Editing a minibinder against an HNH endonuclease

The starting design is a helical minibinder of 89 residues that rests its first two helices against an HNH endonuclease. All structures and binding changes described here are computed predictions, with no measurement to confirm them.

Target: MTDALFEIPDSERVPAAPAEQLTRGQRRQRLVDARIAASTHPLGYLPLHPQAAHGRDGDGLRCGSCRWRVTIRHHDRTYPKCHYPDHLGRHPRDTACESSDVRAWWPACHDHEEDPT

Starting design: NEKLEKIKRLLEEEFRSVYRNALREYREGGESKKALKFELFETLINLINQKGLMSPELKEKIREIFDEIDVTSPDFVERVKEELEKYLQ

Structure prediction before any mutation:
């Protein structure tokens, strides 16, 4: 019985997909970086401000200086959200999920307004 | 000193909550120390501003504190509180 085992070892050693090796935080970082590279805001399809920063090190406007970025307490935790209002005064960019958290270093979106202080 | 007490309270409550989460992300997710510092600085400014207690002079003092004290120091929040206490008294 001389089955060719050369192919069996190769087929049995299928490497894990790169995404399966990443933590949840690392996957979010890659999504954020991909959106910035595509000239869109990390929250998704928002256009960037014309003077938005170019990544972590570039000059320009960032969400940290935006008047609409607020810090919300929920139970024992505190979360940074964008509270840019819709026409009814609601805050649709705050979905209460972690995916709607807004990091201070992120490039500003087109709705950026300077913090009045 | 009512302003100082309000700032001390937000440091121990809302800000410490953000600090713990941000520090964890720095350690686990490989977030840069520069991004960590941005997040913590802007969050503290935001919290004080939401209480109506911010001024340009206070903002610059906080920037100085963040430049002098390593945000990854185990006593960071305590040292920020001490420096603001000295300034606001």
């Amino acid at each position: 019985m001389t089955d060719a085992l050369f192919e069996i070892p190769d087929s049995e050693r299928v490497p894990a997909a790169p995404a399966e090796q990443l933590t949840r935080g690392q996957r979010r970082q890659r999504l954020v970086d991909a959106r910035i590279a595509a000239s869109t805001h990390p929250l998704g399809y928002l256009p960037l401000h014309p003077q938005a920063a170019h990544g972590r090190d570039g000059d320009g406007l960032r969400c940290g200086s935006c008047r609409w970025r607020v810090t919300i307490r929920h139970h024992d935790r505190t979360y940074p959200k964008c509270h840019y209002p819709d026409h009814l005064g609601r805050h649709p960019r705050d979905t209460a999920c972690e995916s709607s958290d807004v990091r201070a270093w992120w490039p500003a979106c087109h709705d950026h307004e300077e913090d009045p202080t | 000193n009512e302003k100082l007490e309000k700032i001390k309270r937000l440091l121990e409550e809302e800000f410490r909550s953000v600090y713990r989460n941000a520090l964890r992300e720095y350690r686990e997710g490989g977030e840069s120390k520069k991004a960590l510092k941005f997040e913590l600085f802007e969050t503290l400014i935001n919290l004080i501003n939401q209480k109506g207690l911010m001024s340009p002079e206070l903002k610059e003092k906080i920037r100085e504190i963040f430049d002098e004290i390593d945000v990854t120091s185990p006593d960071f929040v305590e040292r920020v509180k001490e420096e603001l206490e000295k300034y606001l008294q």

The binder's helix 1 runs past the target's R73, T78 and R103. Helix 2 lays A35 and F38 against target W105, pairs E39 with target R69, and continues past target T71 toward target D115. This design is the first running best, and each set of edits is made on the running best of the moment.

Problem. V18 in helix 1 rests against target T78, while S32 in a binder loop grazes target R56. Would a design with V18L and S32E outcompete the running best?

Solution. No, it is predicted to lose, and no reliable pose emerges. Leucine may fit poorly where the smaller valine sits, but the two edits cannot be judged separately.

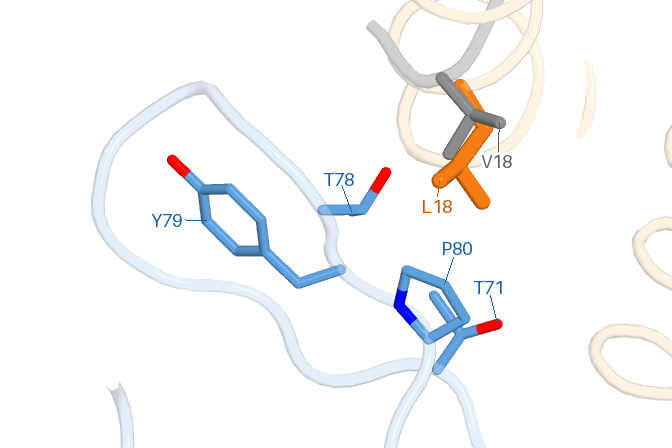
V18L near target T71, T78, Y79 and P80, with the old side chain gray, the new one orange and target residues blue. Dashes in these pictures mark polar contacts in a single prediction; only those that persist from model to model count as bonds in the text.

Problem. S17 in helix 1 hydrogen-bonds to the target backbone at D76 and T78, and the binder's loop residue G29 brushes target Q26 and Q29. Do S17N and G29Y sacrifice binding strength?

Solution. Yes, predicted strength falls. The binder's placement becomes uncertain; either larger side chain might crowd the interface, or the loop might need glycine's flexibility.

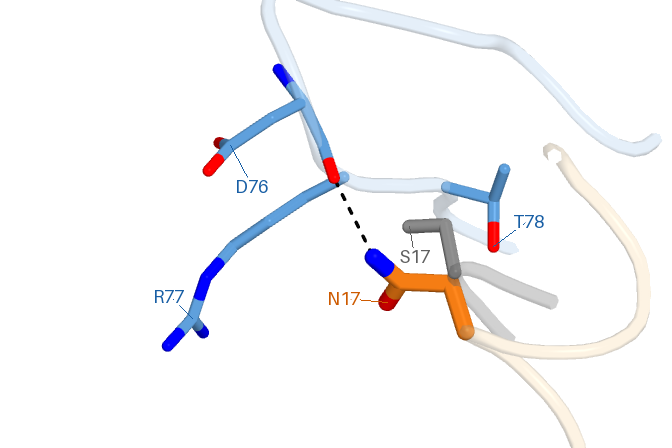
S17N beside target D76, R77 and T78.

Problem. Q50 in helix 2 hydrogen-bonds to the backbone of target T71, and P56 in helix 3 just reaches target T117. Does binding go down after Q50I and P56D?

Solution. Yes, predicted binding drops sharply, leaving no dependable pose. Isoleucine's side chain cannot replace glutamine's hydrogen bond, a plausible cost, although P56D may contribute.

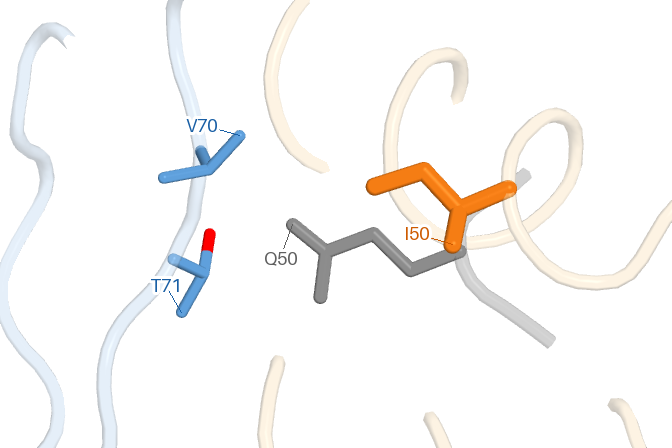
Q50I beside target V70 and T71.

Problem. E25 in helix 1 forms a salt bridge with target R103 but lies near the like-charged target E98. K59 in helix 3 skims target T117. Do E25R and K59E leave binding intact?

Solution. No, they severely impair modelled binding. Without a trustworthy pose, either charge reversal could be responsible; one possibility is repulsion between the new arginine and target R103.

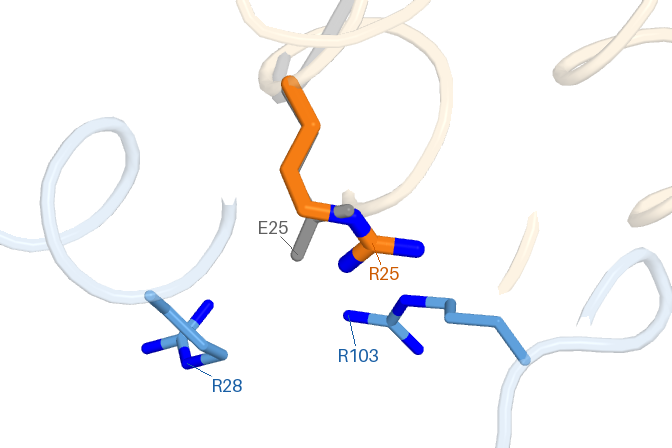
E25R laid onto the earlier design's pose, near target R28 and R103.

Problem. N49 in helix 2 hydrogen-bonds to target D115. Does the N49R design bind less well than the running best?

Solution. No, it is predicted to bind better. Arginine lies against target D115 and forms a salt bridge, so the gain probably comes from giving that acid an oppositely charged partner. N49R is carried forward.

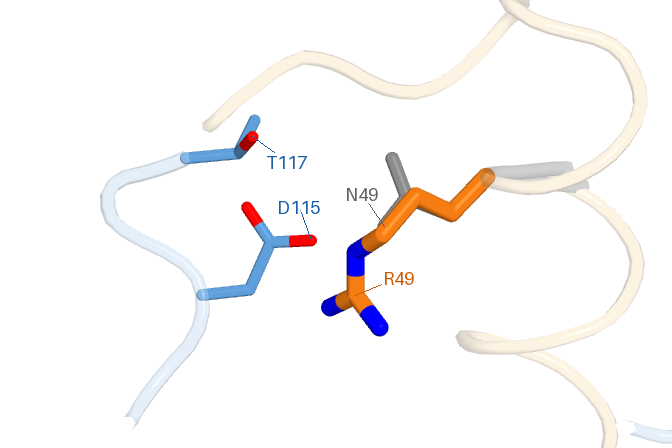
N49R with target D115 and T117.

Problem. The binder's loop residue E31 forms a salt bridge with target R56 and leans on target W105, hydrogen-bonding to it. Would the E31R design outcompete the running best?

Solution. No, it is expected to lose. Arginine finds no lasting partner, probably because it is mismatched with the positive target R56. Binder S32, K34 and E39 gain hydrogen bonds, but binder E14 loses its salt bridge to target R73.

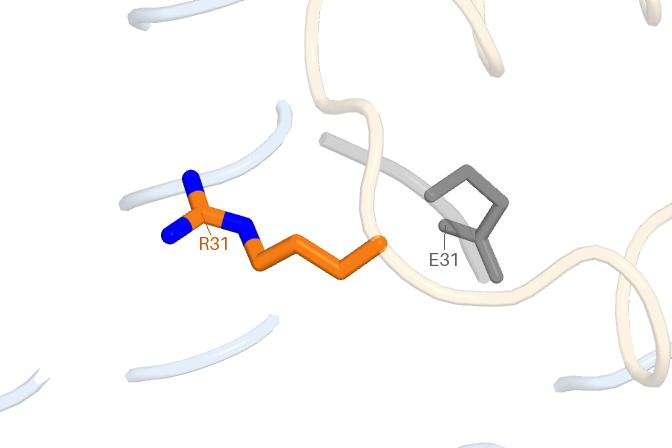
E31R, with the old binder laid onto the new pose and no target residue close enough to draw.

Problem. R49 in helix 2 holds its salt bridge with target D115. Does R49D sacrifice binding strength?

Solution. Yes, the predicted loss is large, and no convincing pose remains. Arginine beats asparagine here and aspartate fares very poorly, which suggests that charge opposite target D115 matters.

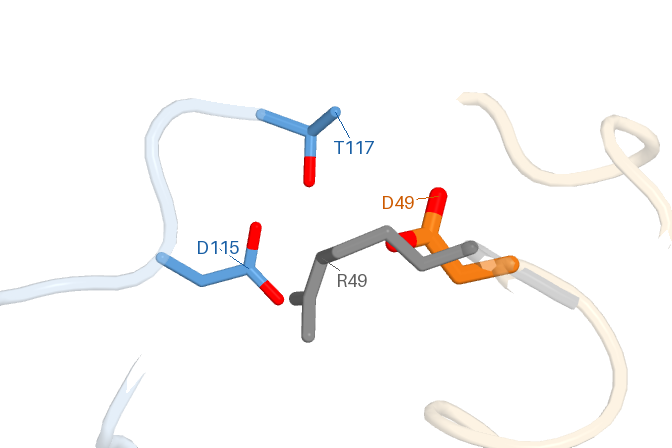
R49D with target D115 and T117.

Problem. In the running best, S17 of helix 1 hydrogen-bonds to the backbone of target T78. Does binding go down after S17A?

Solution. No, computed binding stays about level. Alanine only grazes target D76 and T78, and binder E13 and E14 lose their salt bridges to target R73. Binder N21 picks up a hydrogen bond to the target's T78 backbone, perhaps compensating. The edit is not kept.

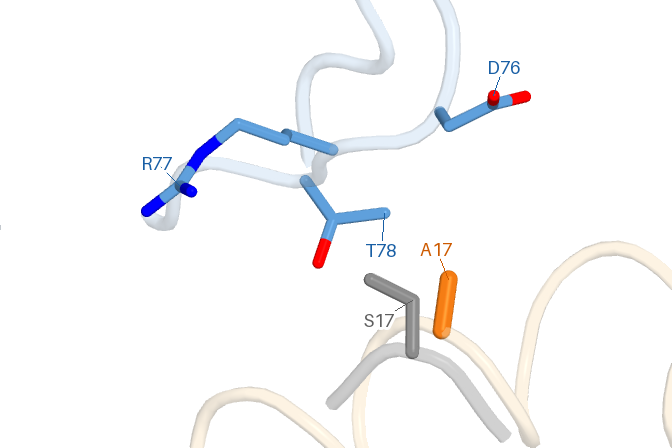
S17A beside target D76, R77 and T78.

Problem. E42 in helix 2 presses against target G64 and A104. Does E42A leave binding intact?

Solution. Yes, and predicted binding improves greatly. Alanine still touches target G64, which binder F38 now reaches too. The likely reason is that this snug spot suits a methyl group better than a long, charged side chain with no salt bridge. E42A joins N49R in the running best.

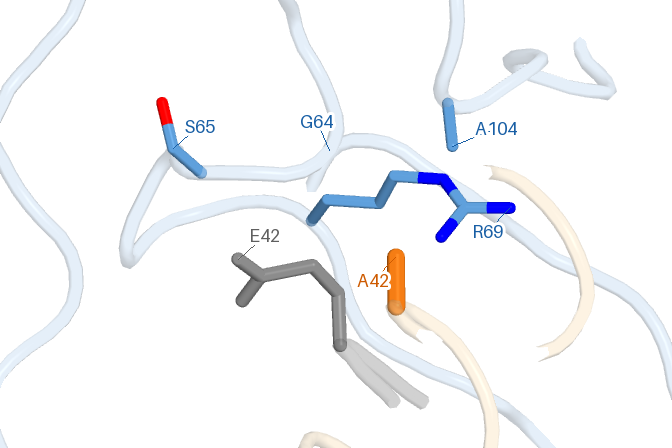
E42A among target G64, S65, R69 and A104.

Problem. K37 in helix 2 lies against target F6. Does the K37L design bind less well than the running best?

Solution. No, it is predicted to bind about as well. Leucine makes no persistent target contact, suggesting that the contact with F6 contributes little. The running best keeps lysine.

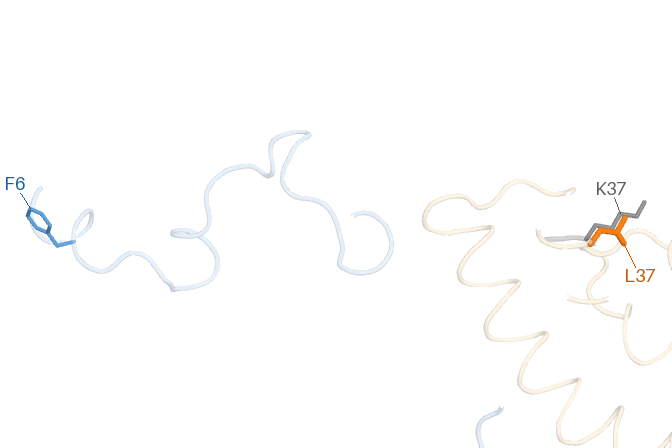
K37L near target F6.

Problem. In helix 2, E39 forms a salt bridge with target R69, touches target R103 and hydrogen-bonds to the backbone of target A104, while R49 pairs with target D115. Would a design with E39D and R49N outcompete the running best?

Solution. No, it is expected to lose heavily. The shorter aspartate keeps the backbone bond but loses target R69, and asparagine trades the bridge to target D115 for a hydrogen bond to target T117. Undoing N49R probably explains part of the loss, and shortening E39 may add to it.

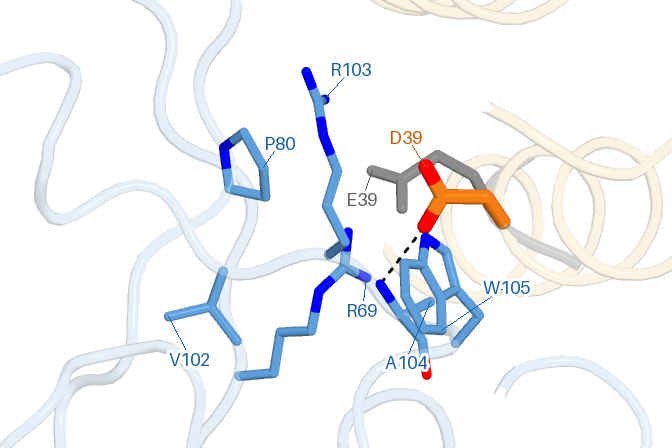
E39D among target R69, P80, R103, A104 and W105.

Problem. E14 in helix 1 forms a salt bridge with target R73, as E39 in helix 2 does with target R69. Do E14L and E39F sacrifice binding strength?

Solution. Yes, modelled strength falls steeply, and the binder cannot be placed reliably. Hydrophobic side chains cannot balance these arginines' charges, a likely cause, though each edit's share is unknown.

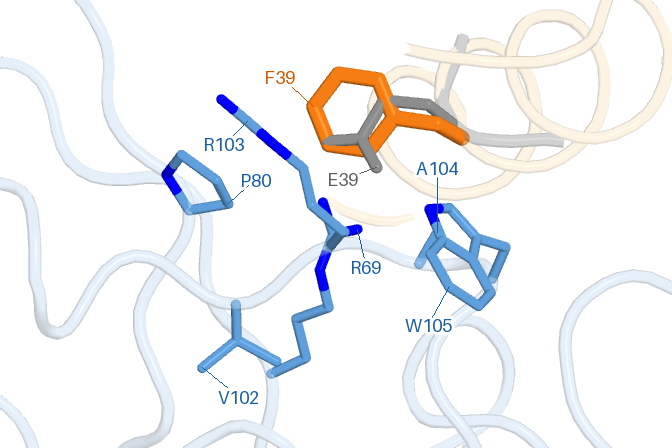
E39F laid onto the earlier design's pose, near target R69, R103, A104 and W105.

Problem. P56 in helix 3 now rests on target T117. Does binding go down after P56S?

Solution. No, predicted binding holds roughly steady. Serine scarcely meets target T117, while binder Q50 settles against target T71. The proline contact appears dispensable, but the edit is not kept.

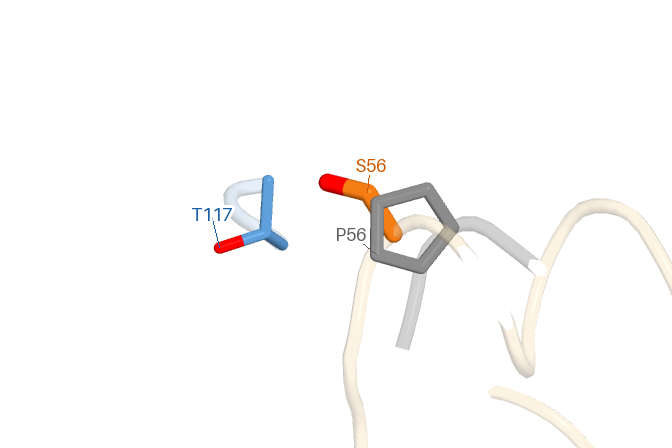
P56S beside target T117.

Problem. E25 in helix 1 still pairs with target R103 near the acidic target E98. Does E25M leave binding intact?

Solution. Yes, computed binding is essentially untouched. Methionine lies along target R103, and this packing, with relief from repulsion, may offset the lost salt bridge. The running best is unchanged.

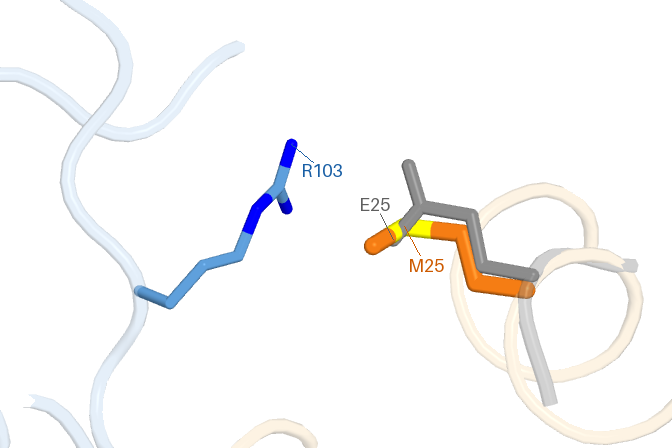
E25M beside target R103.

Problem. In helix 2, K34 touches target I8, and E39 engages target R69, R103 and A104. Does a design with K34T and E39R bind less well than the running best?

Solution. Yes, it is predicted to bind far less well, with no credible pose. Placing a positive charge beside target R69 and R103 probably causes repulsion, though K34T may also cost something.

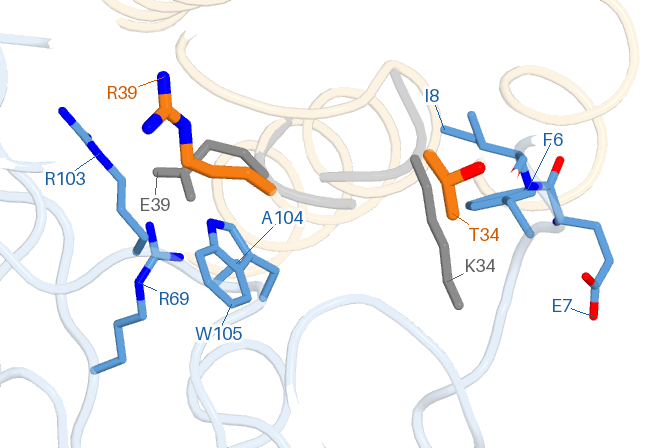
E39R and K34T laid onto the earlier design's pose, near target F6, I8, R69, R103 and W105.

Problem. N46 in helix 2 touches target V70 and hydrogen-bonds to the target's R69 backbone and T71 backbone and side chain. Would the N46S design outcompete the running best?

Solution. Plausibly not; they are predicted to be evenly matched. Serine only brushes those residues, so asparagine's bonds may be worth little more than bonds to water. The running best keeps N46.

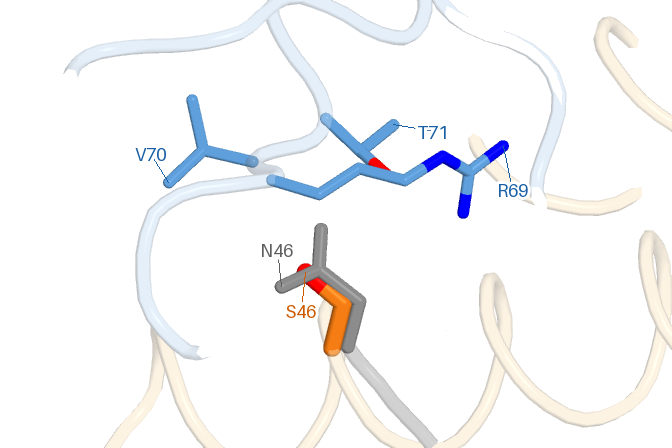
N46S beside target R69, V70 and T71.

Problem. S17 in helix 1 bonds to the backbone of target T78, and A35 in helix 2 sits against target W105. Do S17E and A35E sacrifice binding strength?

Solution. No, predicted strength improves. E17 forms a salt bridge with target R77, and E35 forms one with target R56 while still touching the tryptophan. Binder E31 replaces E25 as the partner of target R103, and the bridges to target R73 disappear. Matching acids to arginines probably helps, though neither edit is tested alone. Both are carried forward.

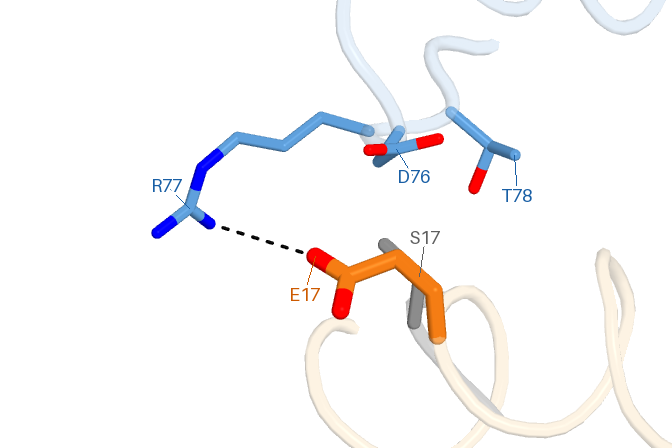
S17E beside target D76, R77 and T78.

Problem. E25 in helix 1 now pairs with target R28, and F38 in helix 2 contacts target R62, G64, A104 and W105. Does binding go down after E25M and F38M?

Solution. No, modelled binding goes up instead. M25 rests on target R103, and M38 on target R62 and W105. Binder E17 gains hydrogen bonds to target T78, while binder N46 loses some contacts. Flexible methionines may let the helices settle better. E25M alone makes little difference earlier, but its surroundings have changed, so F38M cannot take sole credit. Both edits are kept.

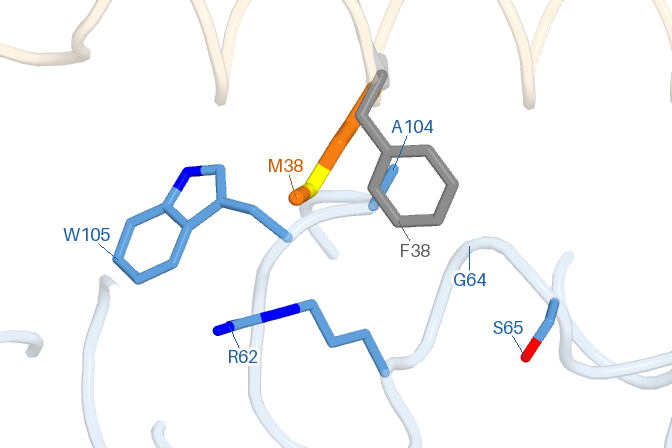
F38M among target R62, G64, S65, A104 and W105.

Problem. M25 in helix 1 touches target R103, while E39 in helix 2 forms salt bridges with target R69 and R103. Do M25E and E39D leave binding intact?

Solution. No, they impair predicted binding. E25 pairs with target R103, but D39 loses its salt bridges despite keeping the bond to the target's A104 backbone. Aspartate again seems too short, although M25E may share the cost. Neither edit is kept.

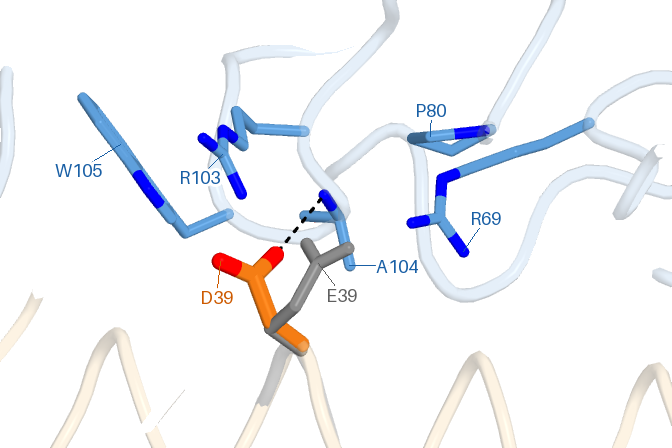
E39D near target R69, P80, R103, A104 and W105.

The overall best design carries S17E, E25M, A35E, F38M, E42A and N49R. Its interface is modelled with confidence, and it is predicted to bind far better than the start.

Final design: NEKLEKIKRLLEEEFREVYRNALRMYREGGESKKELKMELFATLINLIRQKGLMSPELKEKIREIFDEIDVTSPDFVERVKEELEKYLQ

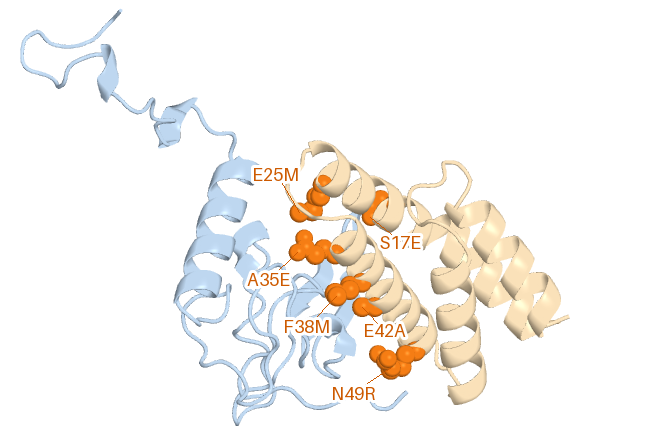
The final complex, with the target pale blue, the binder pale orange and side chains that differ from the start as orange spheres.

The predictions favor a binder that complements the target's charges and stays small where the fit is close. The clearest evidence, from single edits, supports alanine at binder position 42 against target G64, arginine at 49 opposite target D115, and glutamate over arginine at 31 beside target W105.

Paired edits suggest keeping glutamate's charge and reach at binder position 39, next to target R69 and R103. They also favor glutamates at 17 and 35, facing target R77 and R56, and methionines at 25 and 38, against target R103 and W105. Binder positions 37, 46 and 56 tolerate the replacements tried, so a visible contact need not be an important one.

The predictions argue against an acid at binder position 49, glutamate at 42 and arginine at 31. Less certainly, they disfavor arginine at 25, a shorter, aromatic or positive side chain at 39, and giving up binder Q50's hydrogen bond to the target backbone.